The DNA-binding protein HU, from bacteria, poses an awkward chemical problem. The site considered here is an extended stretch of strands and loops, rich in lysines and dotted with small nonpolar residues. How does a helical minibinder of 77 residues get a grip on something so narrow and so charged?

Target sequence: MTKADFVELVQKNGEFESKAAAERAVKAFITSVTEALVKKETVSLVGFGTFSTVDVAEKSGKVPGTDKTYTKPAHTAPKFKMGKTLKDAVAGN

Starting binder: SRARRARLMREARQAMRPFIERLLASHDRDSAREIFEDFRDDYLAVFLEEAGPAYADLVELMRPDLADLFDEVMDEQ

Structure prediction before any mutation:
Amino acid sequence: MTKADFVELVQKNGEFESKAAAERAVKAFITSVTEALVKKETVSLVGFGTFSTVDVAEKSGKVPGTDKTYTKPAHTAPKFKMGKTLKDAVAGN
Amino acid sequence: SRARRARLMREARQAMRPFIERLLASHDRDSAREIFEDFRDDYLAVFLEEAGPAYADLVELMRPDLADLFDEVMDEQ
Repeated sequence: MTKADFVELVQKNGEFESKAAAERAVKAFITSVTEALVKKETVSLVGFGTFSTVDVAEKSGKVPGTDKTYTKPAHTAPKFKMGKTLKDAVAGN
Repeated sequence: SRARRARLMREARQAMRPFIERLLASHDRDSAREIFEDFRDDYLAVFLEEAGPAYADLVELMRPDLADLFDEVMDEQ
């Protein structure tokens, strides 16, 4: 499914007057989730899932066959946890 | 050689086990797996850079082997 195909689906489900209006809604959703997660806020969409962040501590590991250690600094990563309704719908329940 | 490849895979497992244990102690299982897989892929890229392109096929064996290690440690919990 291409982005254009998805936008048409959004237009149908959201009853948007135009494909352009549906496309603006998709862009607004993406931008809004991104902005919320940059602020480390949670976006919980009942029936779908939860967007959040997780703090990942610094991690290290010895590189095989060497005395070197690879270290990745602490950072914040985005996370999406699928809700039960979505999982059940995909499984055919 | 096969012996060297087995040794390198064992060394990677030894390096990753304590990290997997810490992840499972501080995160839920799904988050721990995602964090580990992200680190694993970066770690293997560093190994390939150090070892050279001749080891690309070994890296592709190490990737699933380290996923198996994650599952093994998780089952021990």

Every structure and outcome below is computed, and nothing has been measured at the bench. Each step edits the parent sequence, meaning the best binder so far.

## Step 1: D38Q

Binder Asp38 sits in helix 2. The starting design cannot be placed reliably on the target, so its contacts are unknown. Is D38Q deleterious to binding?

Prediction: Yes, deleterious. The placement stays uncertain, and the edit is dropped.

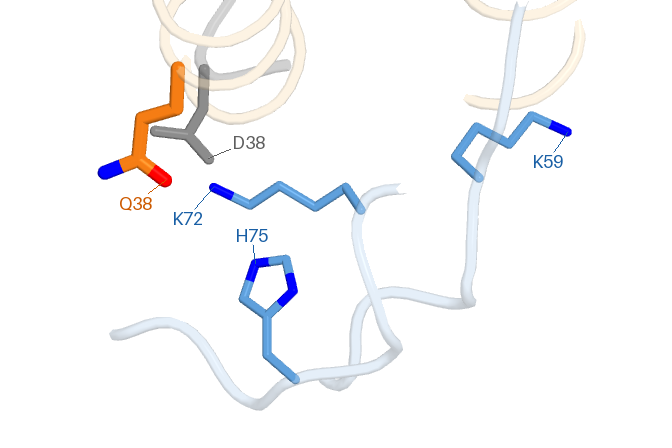
D38Q near target Lys59, Lys72 and His75, with the old side chain gray, the new one orange and target residues blue. In every panel, a dashed line is a polar contact in that particular model; the text follows the consensus of the predictions, so the two can differ.

## Step 2: D42L and E50K

Binder Asp42 and Glu50 are helix 2 acids with no known partners yet. After D42L and E50K, does binding go down?

Prediction: Yes, it goes down. No dependable pose emerges, though a more positive binder plausibly suits this lysine-rich site less well.

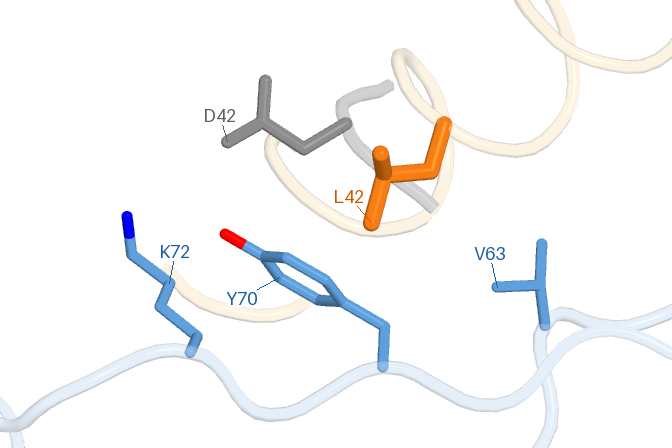
D42L near target Val63, Tyr70 and Lys72.

## Step 3: E11D

This edit shortens binder Glu11 in helix 1 while keeping its charge. Gain, loss or no change from E11D?

Prediction: Loss. With both poses uncertain, contacts cannot explain why.

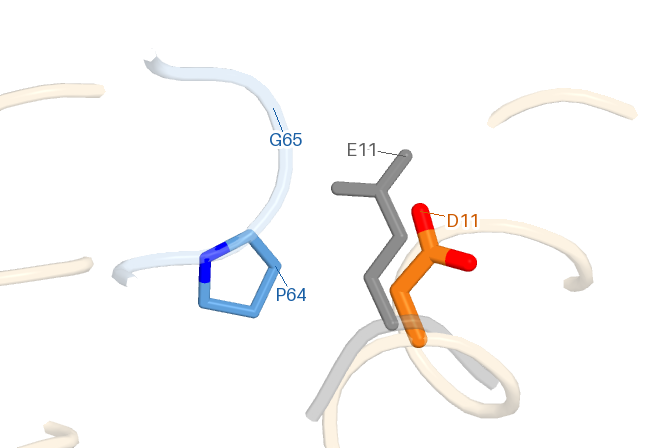
E11D near target Pro64 and Gly65.

## Step 4: L8H

A polar ring replaces binder Leu8 in helix 1. Would L8H make the binder better?

Prediction: Probably not; it looks worse. The complex remains too ill-defined to supply a reason.

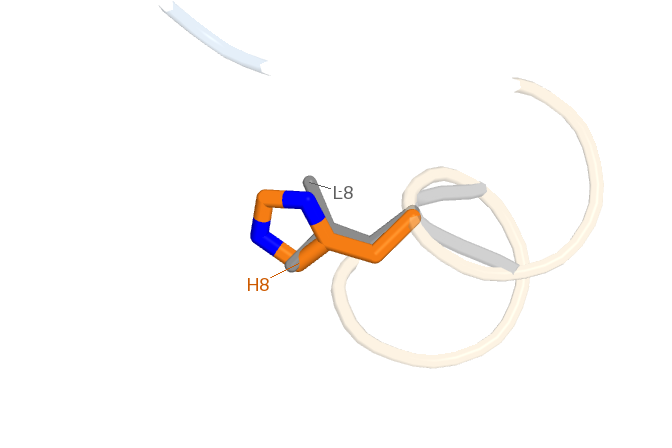
L8H, with the old binder laid onto the new pose and no target residue close enough to draw.

## Step 5: F47E

An acid replaces the aromatic binder residue Phe47 in helix 2. True or false: F47E changes binding very little?

Prediction: False; binding deteriorates. Losing nonpolar surface may matter, but there is no trustworthy pose to check.

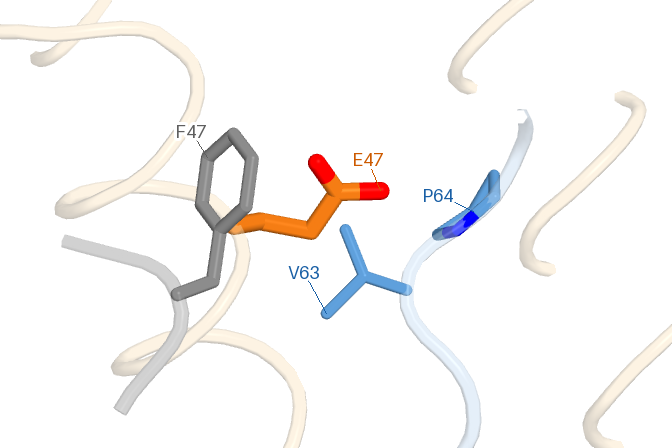
F47E near target Val63 and Pro64.

## Step 6: Y43T

Binder Tyr43, in helix 2, gives way to a smaller side chain that also carries a hydroxyl. Would ordering Y43T give you a better binder?

Prediction: No, a worse one. Its contacts are again unresolved, and the start remains the parent sequence.

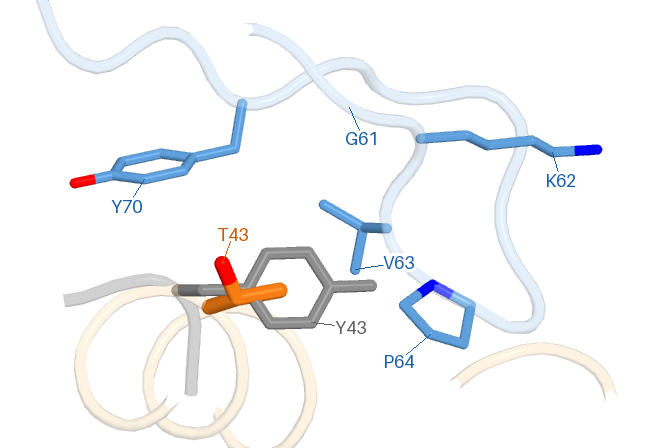
Y43T near target Gly61, Lys62, Pro64 and Tyr70.

## Step 7: A15T and S31T

Binder Ala15 in helix 1 and Ser31 in helix 2, neither with known contacts, both become threonine. Are A15T and S31T deleterious to binding?

Prediction: No; together they are highly advantageous, and both are carried forward. The binder now takes a definite position: its Thr15 rests on target Gly61, while its Thr31 touches target Val54 and Lys79, hydrogen-bonding to the latter. The added methyl groups may help seat both helices, though neither edit can be credited alone.

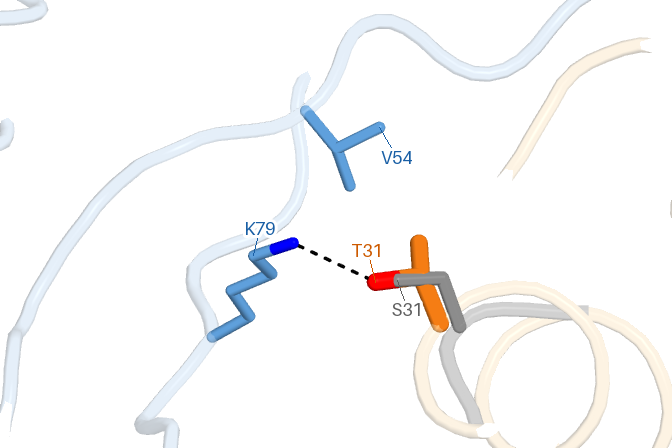
S31T near target Val54 and Lys79.

## Step 8: I35W and F47M

In binder helix 2, Ile35 meets target Val56, and Phe47 covers target Val63 and Pro64. After I35W and F47M, does binding go down?

Prediction: Yes, steeply. The pose becomes unreliable again. Tryptophan may be too bulky, methionine may cover less than the ring, or both.

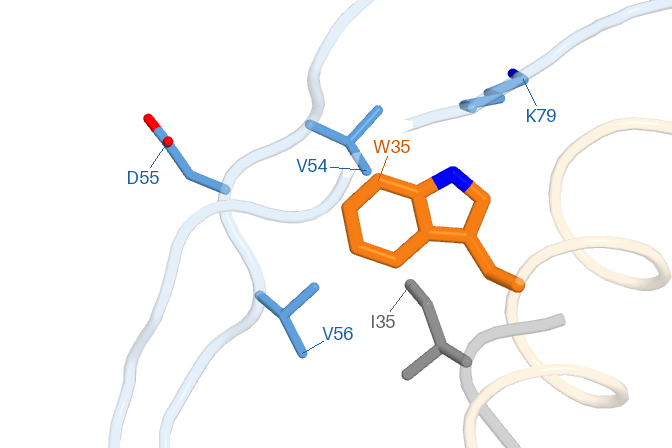
I35W near target Val54, Asp55, Val56 and Lys79.

## Step 9: R22D

Binder Arg22, in helix 1, holds its positive charge close to target Lys59. Gain, loss or no change from R22D?

Prediction: Gain, and the edit is kept. Asp22 finds no lasting partner, and binder Asp38 loses its salt bridge to target Lys72, so relief of charge repulsion is the likely benefit.

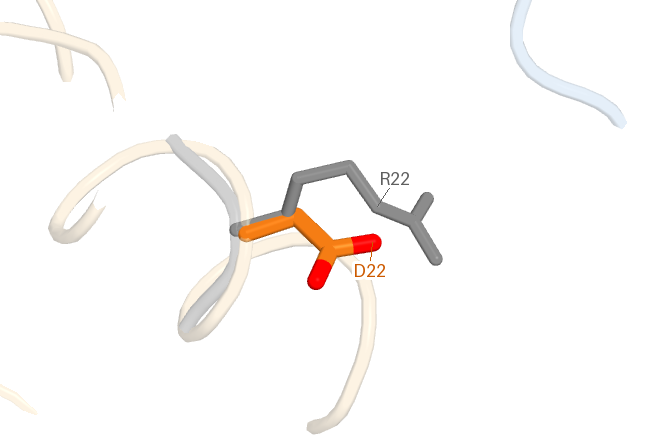
R22D, with no target residue close enough to draw.

## Step 10: Y43T

In the current parent sequence, Tyr43 lies against target Gly61, Lys62, Pro64 and Tyr70 and hydrogen-bonds to the Lys62 backbone. Would ordering Y43T now give you a better binder?

Prediction: No, a far worse one. Thr43 only grazes target Tyr70, and a new contact between binder Val46 and target Val63 does not compensate. Threonine seems too short to fill the space or reach the backbone.

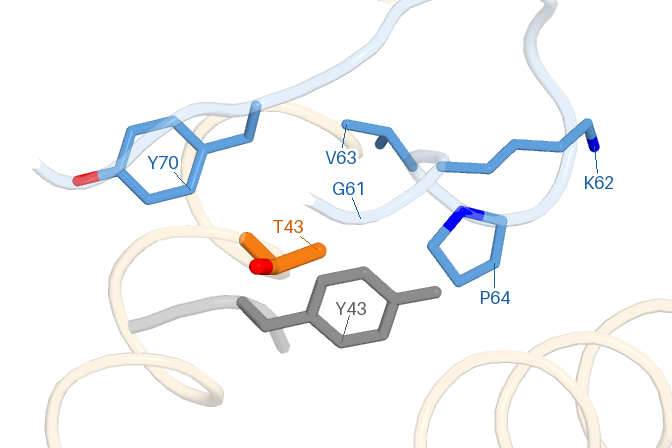
Y43T beside target Gly61, Lys62, Pro64 and Tyr70.

## Step 11: Y43M and V46Y

Binder Val46, one helical turn beyond Tyr43, shares its contact with target Tyr70. True or false: Y43M with V46Y changes binding very little?

Prediction: False; binding deteriorates. Met43 touches target Pro64 and Tyr70, and Tyr46 touches target Val63 and Tyr70. The backbone hydrogen bond is gone, and a tyrosine one turn along apparently cannot stand in for the original.

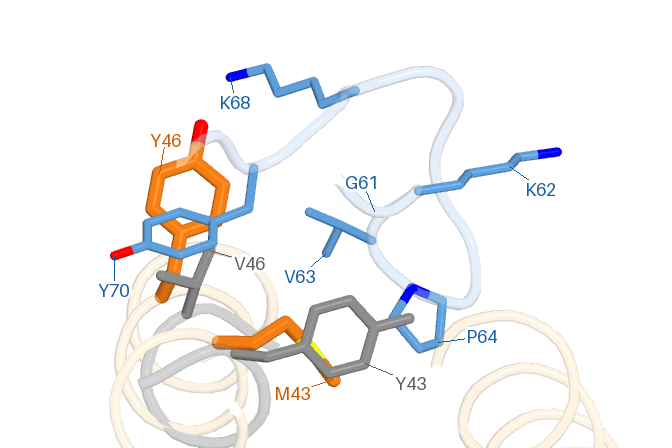
Y43M and V46Y near target Lys62, Val63, Pro64 and Tyr70.

## Step 12: E11F and Y43M

Binder Glu11 and Tyr43 both touch target Pro64, and they hydrogen-bond to the target backbone at Gly65 and Lys62, respectively. Would ordering E11F with Y43M give you a better binder?

Prediction: No, a much worse one. Phe11 meets target Lys62 and Pro64, Met43 keeps only Pro64, and binder Val46 picks up target Val63. Nonpolar contact probably fails to repay two lost hydrogen bonds, though each edit's share is unknown.

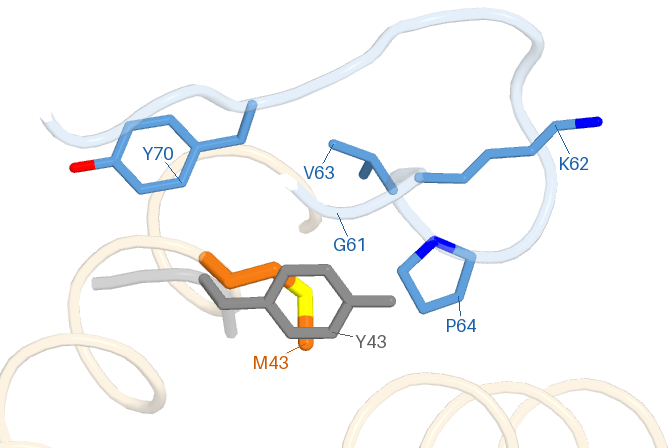
Y43M near target Gly61, Lys62, Pro64 and Tyr70.

## Step 13: E34M

Binder Glu34, in helix 2, makes no consistent contact with the target. Is E34M deleterious to binding?

Prediction: No; it is advantageous and joins the parent sequence. Met34 lies against target Lys79. Lysine has a long hydrocarbon stem beneath its charge, which likely suits a flexible nonpolar neighbour.

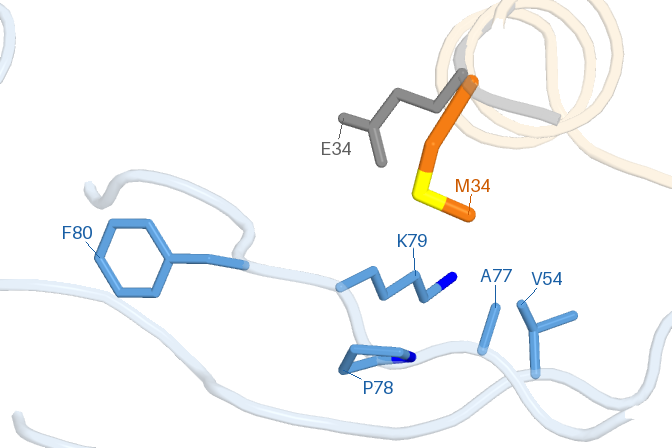
E34M near target Val54, Ala77, Pro78 and Lys79.

## Step 14: S26E

Binder Ser26, in helix 1, has no regular partner on the target. After S26E, does binding go down?

Prediction: No, it stays about level. Glu26 finds no lasting partner either, which may explain the tie, and the parent sequence stands.

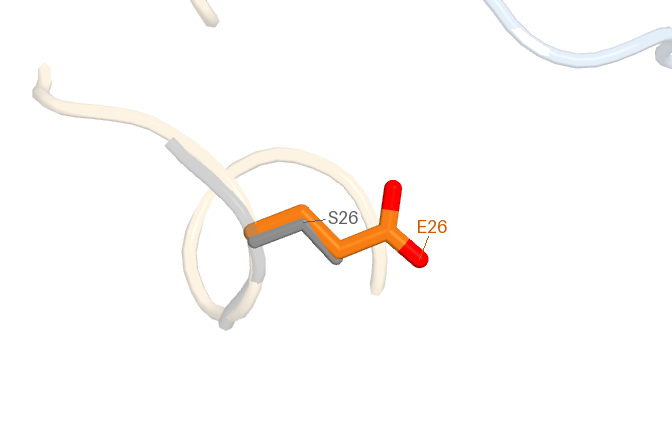
S26E, with no target residue near enough to show.

## Step 15: F39Q

Binder Phe39, in helix 2, nestles against target Lys59, Tyr70 and Lys72. Gain, loss or no change from F39Q?

Prediction: A large loss. Gln39 merely brushes target Val56, Ala57, Lys59 and Tyr70. Binder Asp42 stops packing against target Tyr70, as does binder Tyr43 against target Gly61 and Lys62. New contacts from binder Thr15, Phe19 and Asp22 fall short, suggesting that the ring also holds its neighbours in place.

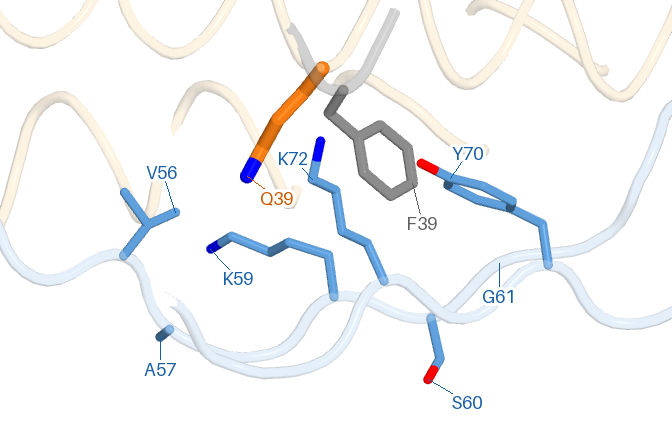
F39Q near target Val56, Lys59, Tyr70 and Lys72.

## Step 16: D30E

Binder Asp30, in helix 2, forms a salt bridge with target Lys81. Would D30E make the binder better?

Prediction: Probably not; it looks unchanged. Glu30 makes the same bridge, so either length seems to serve. Asp30 stays.

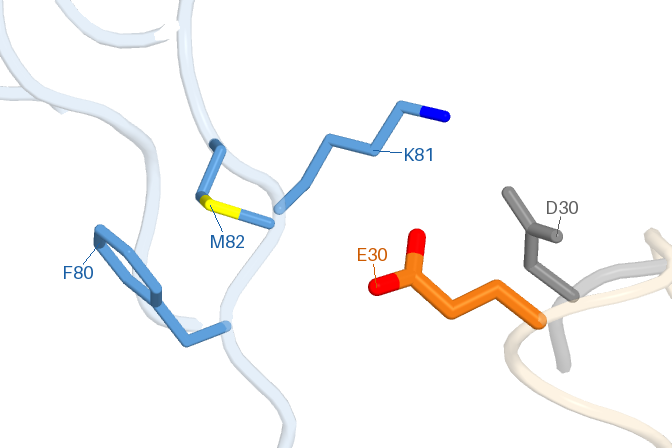
D30E near target Phe80, Lys81 and Met82.

## Step 17: D42K

Binder Asp42 touches target Tyr70 and forms a salt bridge with target Lys72. True or false: D42K changes binding very little?

Prediction: False; binding deteriorates sharply. The binder no longer has a reliable placement, probably because attraction to target Lys72 turns into repulsion.

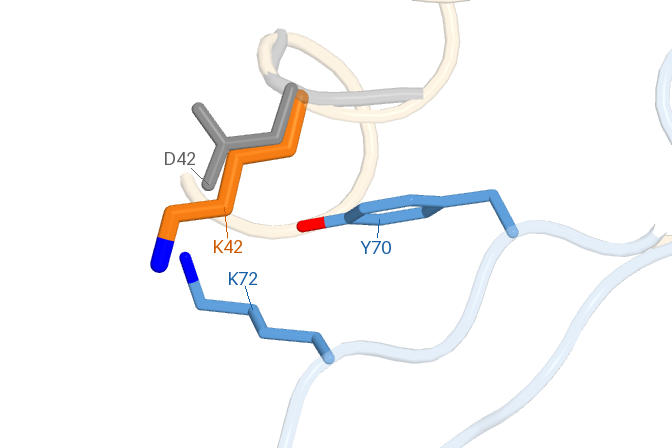
D42K laid onto the earlier design's pose, near target Tyr70 and Lys72.

## Step 18: F19V and F39S

Binder Phe19, in helix 1, leans on target Lys59, while binder Phe39 meets that lysine plus target Tyr70 and Lys72. Would ordering F19V with F39S give you a better binder?

Prediction: No, a far worse one, with an uncertain pose. Step 15 makes the missing Phe39 ring a suspect, but this pair cannot separate the edits.

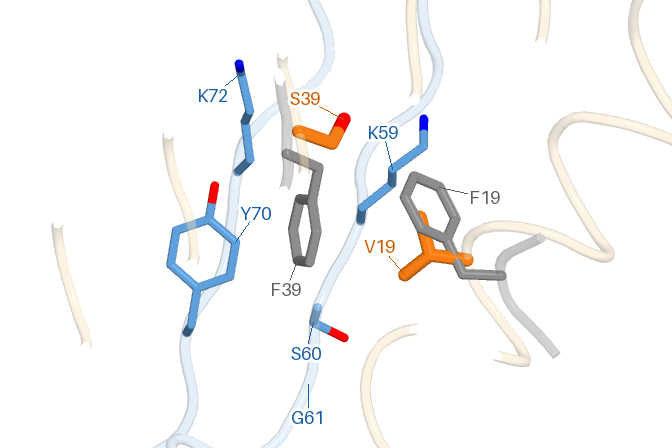
F19V and F39S near target Lys59, Ser60, Tyr70 and Lys72.

## Step 19: F19V and S26E

The parent sequence still has Phe19 against target Lys59 and Ser26 unengaged. Are F19V and S26E together deleterious to binding?

Prediction: No; they are advantageous, and both are kept. Val19 still touches target Lys59, which gains a salt bridge to Glu26 and a contact with binder Leu23. Binder Thr15 and Phe39 also reach target Lys62 and Ser60, respectively. Since S26E alone is neutral, the smaller valine may let the lysine reach the acid, though F19V is never tested alone.

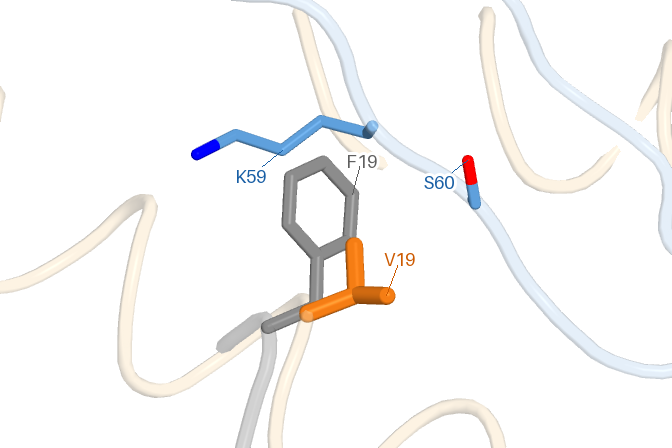
F19V near target Lys59 and Ser60.

## What this target wants

The best design of the series carries A15T, F19V, R22D, S26E, S31T and E34M. It ranks far above the start and has a confidently predicted interface.

Final binder: SRARRARLMREARQTMRPVIEDLLAEHDRDTARMIFEDFRDDYLAVFLEEAGPAYADLVELMRPDLADLFDEVMDEQ

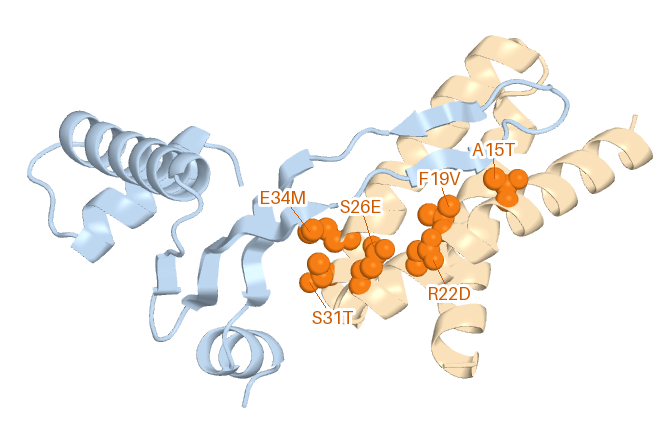
The final complex, with the target pale blue, the binder pale orange and side chains that differ from the start as orange spheres.

The predictions favor an aromatic core on binder helix 2: Phe39 against target Lys59, Tyr70 and Lys72, and Tyr43 along target Gly61 to Pro64, bonding to the backbone. Binder Ile35 and Phe47 cover nonpolar patches on either side, and binder Glu11 adds another backbone bond, though the evidence for these three is less direct. Threonines at binder positions 15 and 31 are favored as a pair.

Around that core, the target's lysines appear to welcome both acids and nonpolar packing. Binder Glu11, Glu26, Asp28, Asp42 and Glu50 pair with target Lys62, Lys59, Lys79, Lys72 and Lys68, respectively, while binder Val19, Leu23 and Met34 lie against lysines. In the binder, the predictions argue against positive charge at 22 or 42, against removing the rings at 39 and 43, and against expecting much from an added acid that neither reaches a partner nor relieves a repulsion.